The target was the ribonuclease P protein component.

Target sequence: MLPTENRLRRREDFAAAVRRGRRAGRPLLVVHFRSGLTSGDRDPHASGGSAPPARAGFVVSKAVGGAVIRNLVKRRLRHLMRDRLDRFPAGSLVVVRALPGAGEAGHDQLARDLDTAVQRLLGGVPR

Starting minibinder: PSEEELAELRRRFEAARAKLDEGVEELERTGRLYGEEGDIFATKMEAQFYALQARAEELGDEKLIDESERAPDEVVEEFIRSPELLYIYYNN

Modelled complex:
Amino acid sequence: MLPTENRLRRREDFAAAVRRGRRAGRPLLVVHFRSGLTSGDRDPHASGGSAPPARAGFVVSKAVGGAVIRNLVKRRLRHLMRDRLDRFPAGSLVVVRALPGAGEAGHDQLARDLDTAVQRLLGGVPR
Amino acid sequence: PSEEELAELRRRFEAARAKLDEGVEELERTGRLYGEEGDIFATKMEAQFYALQARAEELGDEKLIDESERAPDEVVEEFIRSPELLYIYYNN
């Protein structure tokens, strides 16, 4: 289970990650990633410009299956992301969306797709 | 990769593209584009294109890698426009 400070909860934050973030798609899941505050857009109400820890949210479409299966997939993805979320910069918004095959996939298949997507988002950026 | 493998992969892409276009037209015509049916359709199409992209990467077909990446972009923009759909269907 993710700690409270690492949970993405606001509708607007889900939308920001999905619509304005980068994404990496794999056969079983899609990871959306939006970096935190930009260096040129500092909020004067933020405590000295520091960003909160990275936050993750999970989306499992009805295309995956019934409620029992969807809840199982959501829990598995949440568990997998718990150990990977510290790779993301502070202020990151991360949304993991399950695709239909995720309901039938084994743990190792989900983990491989997640790791490939995360690596693509974090390892492929020239900076 | 053999010419047969590349040709089969391209046939699968063209079939998936046609299915996307036909499904969007039908959903728009019947007023079902923005809702549960549209989301299920879009999500299934998205999975097909990402599977095609992964296969194109294995075979080294650079053109198809690019085309398979762009098709999911169109699906995301076309169907996942409402934050309410994302919130309602997936966080409850």

Every structure and every judgment of binding here came from computation, and none from experiment.

Round 1 tried N92Q, which ranked about level with the starting design. At the binder's C-terminus, N92 had only brushed the target's K74, whereas glutamine lay against the target's F14 and F58. The new contacts brought no net predicted gain, and the starting design remained the baseline.

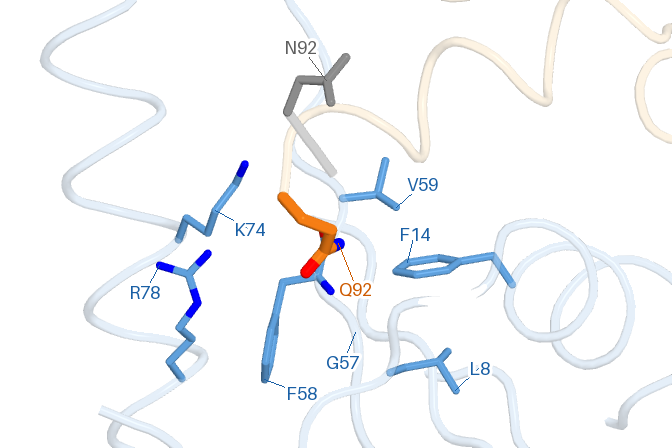
N92Q, with the old binder laid onto the new pose, showing the old side chain in gray, the new one in orange and target residues including F14, F58 and K74 in blue. Only one of the repeated predictions is pictured each time, with dashes for its possible hydrogen bonds; the text goes by what most predictions agree on, which may be fewer bonds.

Round 2 paired I40L with A51G, both in helix 2, and the predicted effect was negative. Leucine met the target's K62 and A63 as isoleucine had, and position 51 still only grazed the target's P27. The contacts did not explain the drop. Glycine may have loosened the helix, but neither change was tested alone.

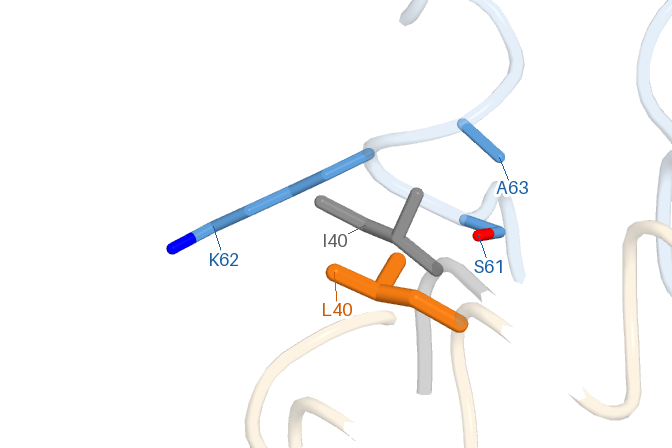
I40L beside the target's S61, K62 and A63.

In round 3, Y50Q and R81D together ranked far lower. In helix 2, Y50 had hydrogen-bonded to the target's R23 and rested on its G25, R26 and V30, while R81 in helix 3 had hardly reached the target's R19. The variant could not be placed reliably. Losing the broad aromatic surface seemed the likelier cause, though the charge reversal may have contributed.

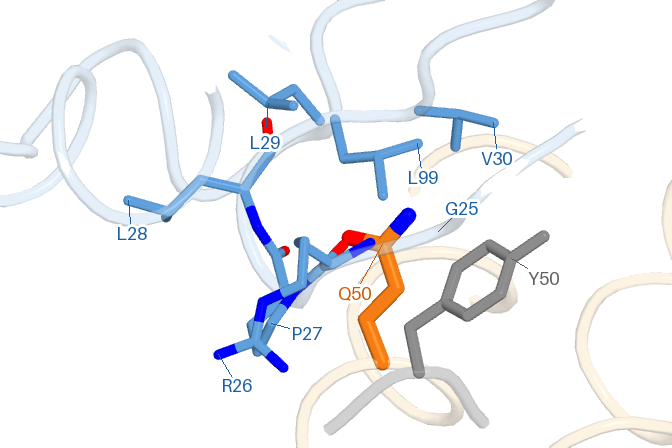
Y50Q, with the variant laid onto the earlier pose, among target residues including G25, R26 and V30.

Round 4 made E57N in helix 2, giving a much poorer predicted binder. The glutamate had formed salt bridges with the target's R26 and R120, and with asparagine no convincing binding mode emerged. A shorter, neutral amide presumably could not replace a carboxylate held by these arginines.

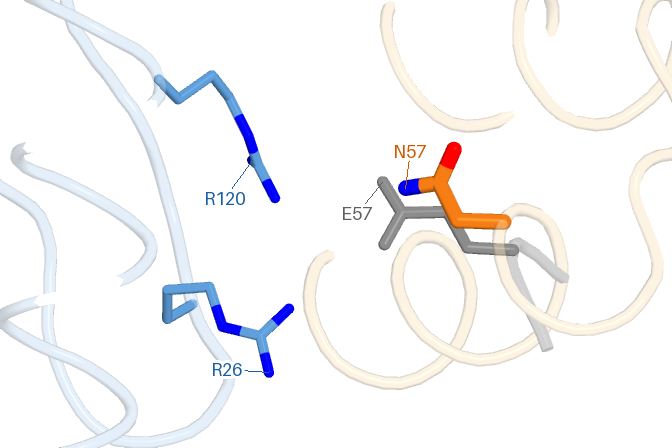
E57N with the target's R26 and R120.

Round 5 introduced Y87E in helix 4, and the design ranked higher. Tyrosine had leaned against the target's R11, whereas glutamate formed a salt bridge with it. Nearby, the binder's Y89 gained packing on the target's F14 and a hydrogen bond to its R97, and the binder's Y90 bonded to the target backbone at R9. The charge pair may have helped seat the whole helix. Y87E entered the baseline.

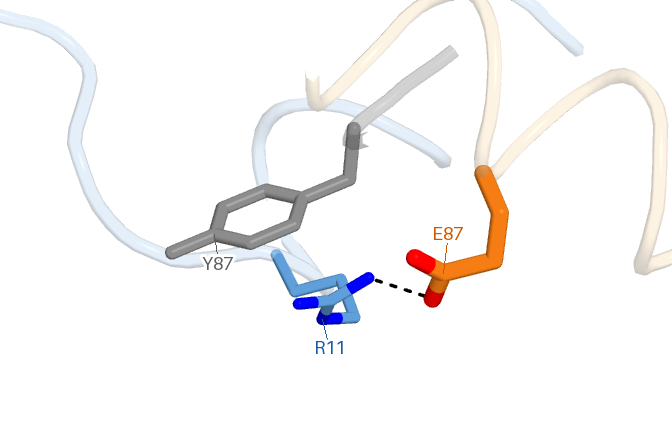
Y87E and the target's R11, with the old binder laid onto the new pose.

N92D, in round 6, was predicted to diminish binding. In the new baseline, the backbone of N92 hydrogen-bonded to the target's K74 and V60 backbone. Aspartate made only glancing contacts there, and the binder's Y89 lost its packing on the target's F14 and its bond to R97. An extra charge beside the terminal carboxylate may have shifted the tail, despite the basic surroundings.

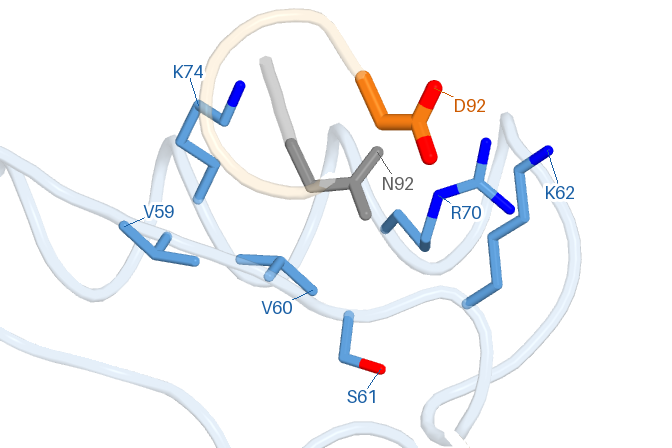
N92D near target residues including V60, K62, R70 and K74.

Round 7 tested E36Y in helix 2, which ranked lower. Tyrosine still lay against the target's K62 but could not keep the salt bridge, and the binder's Y89 and Y90 also lost contacts. Packing alone apparently served this lysine less well than packing with an opposite charge.

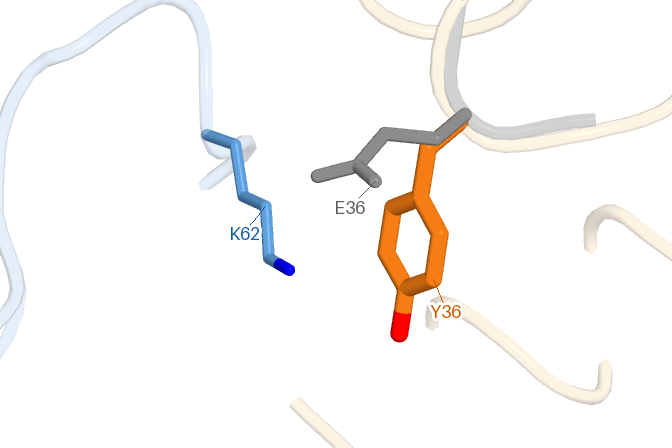
E36Y beside the target's K62.

Round 8 brought A51L, with a strongly negative predicted effect. Leucine pressed on the target's P27, which alanine had scarcely touched, but the binder's L86, Y89 and Y90 lost contacts with the target's R19, R97 and R9, respectively. Added bulk in helix 2 may have tilted the binder at the expense of helix 4.

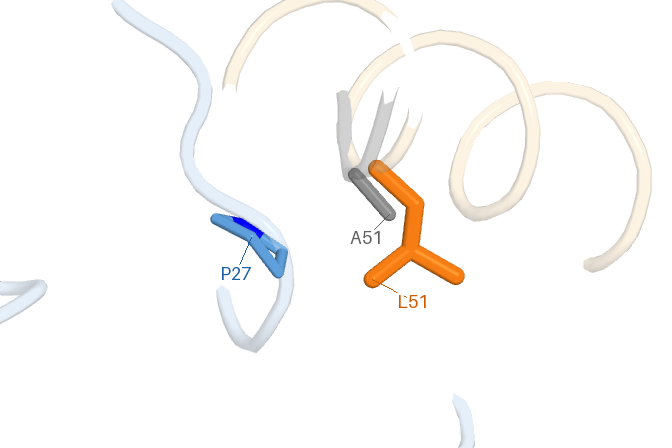
A51L next to the target's P27.

I40N and E46P came together in round 9 and ranked far lower. I40 had covered the target's K62 and A63, while E46 had paired with its R97 and touched L99. No dependable pose was found for the variant. Proline probably disrupted helix 2 while removing a salt bridge, though its share could not be separated from the loss of a hydrophobic side chain at 40.

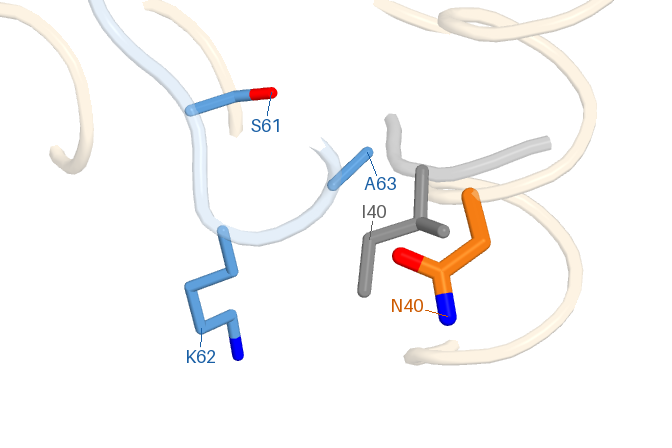
I40N with the target's S61, K62 and A63.

Round 10 combined Q53M in helix 2 with R81Q in helix 3, producing a better predicted binder. Position 53 still only skimmed the target around G25 and R120, and position 81 kept its backbone hydrogen bond to the target's R19. The new contact was a salt bridge from the binder's E77 to the target's R23. Removing a positive charge near this arginine-rich surface may have helped, but neither change was isolated. Both were carried forward.

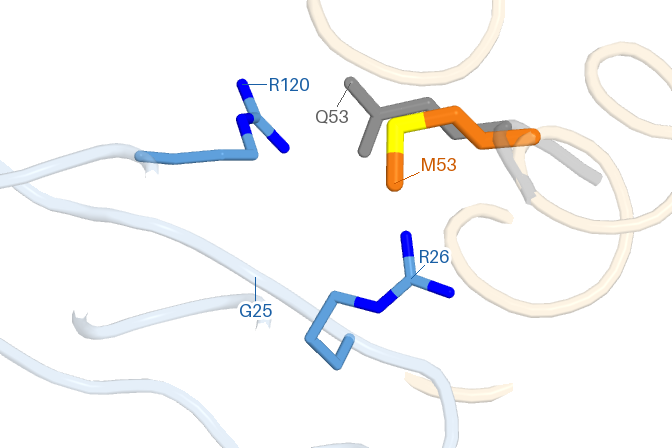
Q53M near the target's G25, R26 and R120.

In round 11, E46M was predicted to diminish binding sharply. Methionine lay along the target's R97 but gave up the salt bridge and the contact with its L99, and the binder's I40, Y50 and Y89 lost packing too. Hydrophobic contact seemed a poor substitute for the charge pair.

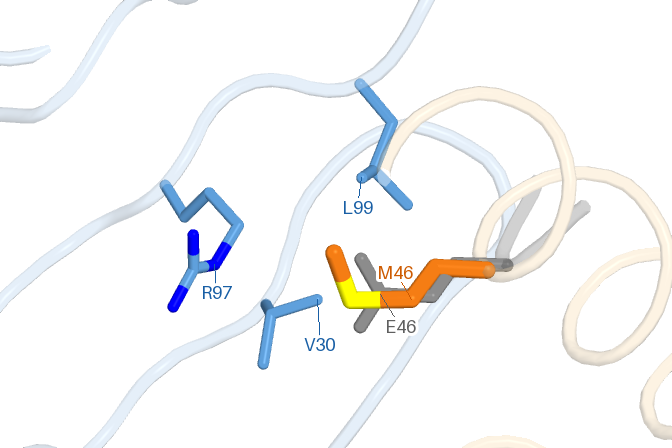
E46M among the target's V30, R97 and L99.

Round 12 tried E46D, which also ranked far below the baseline. Aspartate kept both the salt bridge to the target's R97 and the contact with L99, yet the binder's Y50, I80 and Y89 lost contacts with the target's L99, R19 and V18, respectively. The shorter acid may have pulled the binder out of position. Together with E46M, this suggested that both charge and reach mattered here.

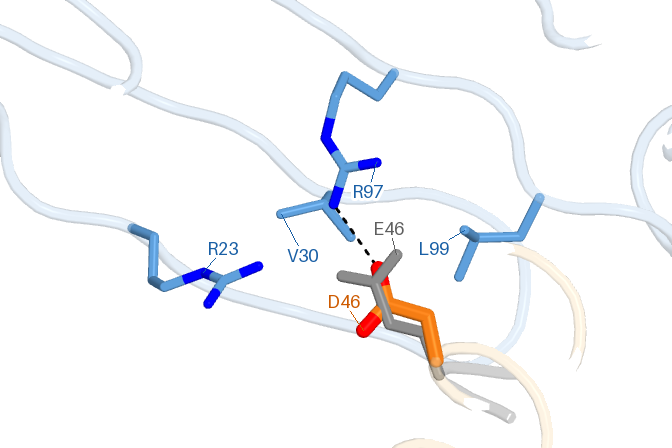
E46D with the target's R23, V30, R97 and L99.

A47Q and Y89Q, in round 13, made a much poorer predicted binder. In helix 2, glutamine at 47 reached the target's P100 as well as L99. Y89 had spanned the target's F14, V18, V59 and R97, hydrogen-bonding to the arginine, whereas glutamine retained only V59. The binder's E77 salt bridge also disappeared. Either the missing ring or crowding at 47 could have been responsible.

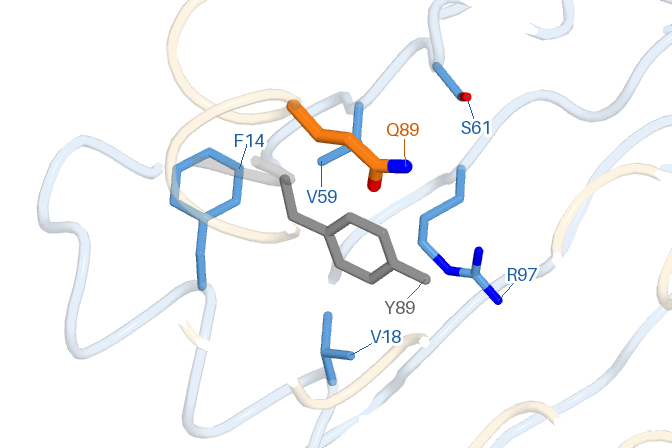
Y89Q among target residues including F14, V18, V59 and R97.

Round 14 made N92L, and the predicted effect was strongly negative. The terminal residue traded its backbone hydrogen bond to the target's K74 for packing on S61, while the binder's I40, T43 and E46 lost contacts. Leucine may have intruded where helix 2 had been resting.

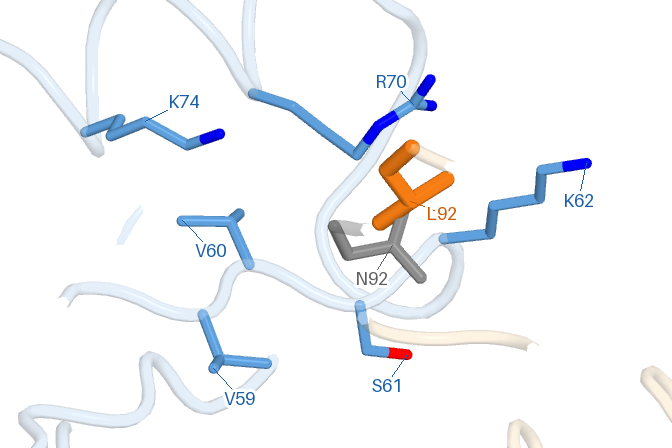
N92L near target residues including S61, K62 and K74.

With A47V in round 15, the design ranked far lower. Alanine had sat against the target's L99, and the valine variant had no trustworthy placement. There was probably little room for a larger side chain, which fitted the round containing A47Q, and valine is also less suited to a helix.

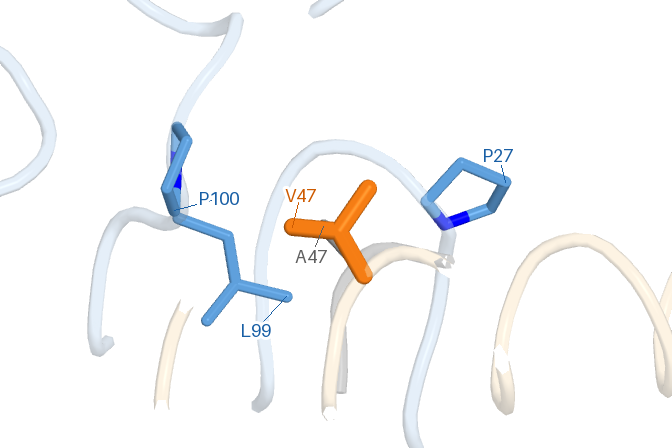
A47V beside the target's P27, L99 and P100.

Round 16 joined L86E with the reversion E87Y, a pair predicted to diminish binding greatly. L86 had contacted the target's A15 and E87 had paired with its R11, but neither replacement held a lasting contact. The binder's Y89 and Y90 also lost their hydrogen bonds. Helix 4 appeared to have slipped after losing a hydrophobic contact and a charge pair together.

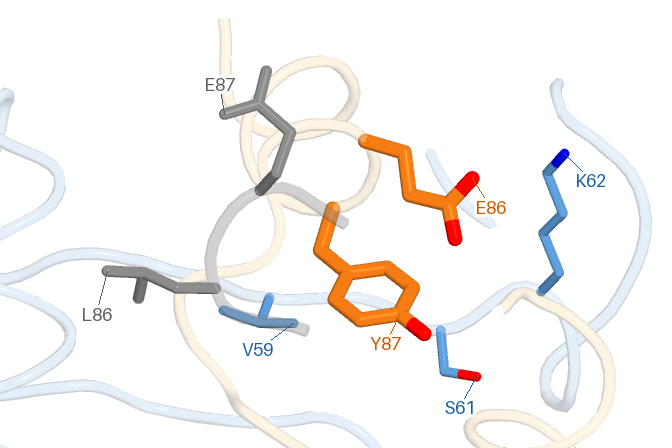
L86E and E87Y, with the old binder laid onto the new pose, and the target's V59, S61 and K62.

Round 17 introduced D39E in helix 2 and D73L in helix 3, which together were predicted to boost binding. Glutamate preserved the hydrogen bond to the target's S61, while leucine replaced a salt bridge to the target's R23 with packing. The binder's E77 already paired with that arginine, perhaps making D73 dispensable. The binder's K44 also gained contact with the target's A63, and N92 recovered its backbone bond to the target's V60. Both changes joined the baseline, their separate contributions unknown.

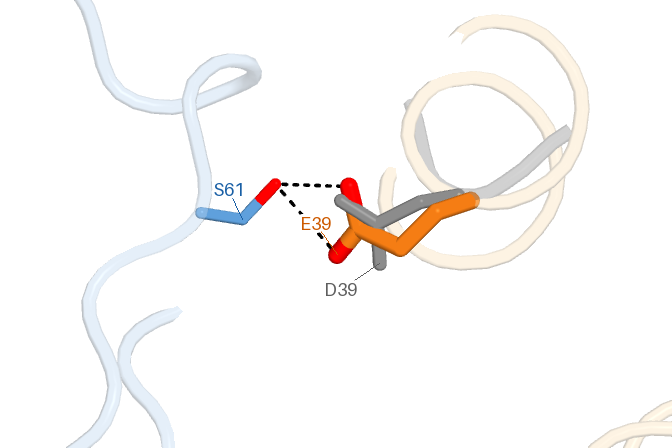
D39E beside the target's S61.

In round 18, I65Q in helix 3 and N92F ranked lower. Position 65 lost only a faint contact with the target's R127. Phenylalanine settled on the target's R11 and F14, abandoning the backbone bonds to V60 and K74, and the target's R120 switched partners from the binder's E57 to E69. The relocated tail was a plausible cause, though I65Q could not be excluded.

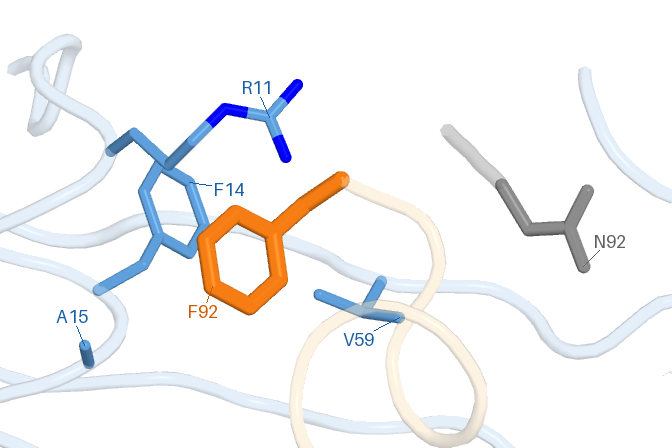
N92F, with the old binder laid onto the new pose, and the target's R11, F14, A15 and V59.

The best design was the baseline from round 17, carrying D39E, Q53M, D73L, R81Q and Y87E. It ranked far higher than the start, and its interface was predicted with confidence.

Final sequence: PSEEELAELRRRFEAARAKLDEGVEELERTGRLYGEEGEIFATKMEAQFYALMARAEELGDEKLIDESERAPLEVVEEFIQSPELLEIYYNN

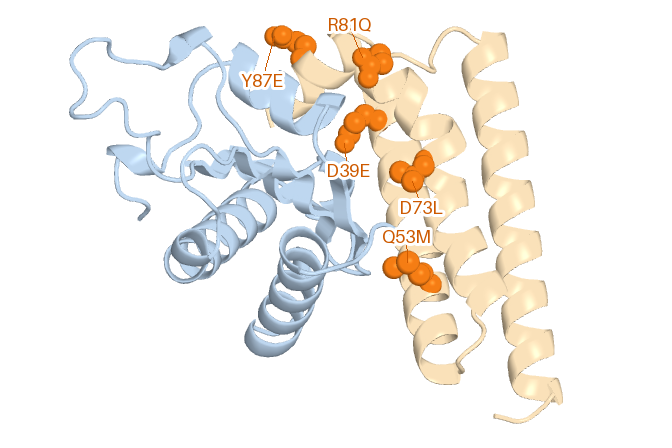
The whole final complex, with the target in pale blue, the binder in pale orange and the side chains that differ from the start as orange spheres.

Overall, the predictions favored a binder that met this target's basic side chains with glutamates: E36 for the target's K62, E46 for R97, E57 for R26 and R120, E77 for R23, and E87 for R11. At 46, even aspartate fell well short. Between these charge pairs, the preferred design placed the binder's I40 and T43 around the target's A63, Y50 over its G25, R26 and V30, and L86, Y89 and Y90 around its F14. It also had a hydrogen-bonding glutamate at 39, leucine at 73 and neutral residues at 53 and 81, although these arrived only in pairs.

The predictions also favored small alanines at 47 and 51, facing the target's L99 and P27, and a terminal asparagine whose backbone could reach the target's V60 and K74, with glutamine tolerated in the starting design. They argued against neutralizing the glutamates at 36, 46 or 57, adding bulk where helix 2 lay close to the target, or ending the chain with an acidic or bulky hydrophobic residue. On the weaker evidence of paired changes, they also argued against putting glycine or proline in helix 2 and against stripping the rings from 50 and 89.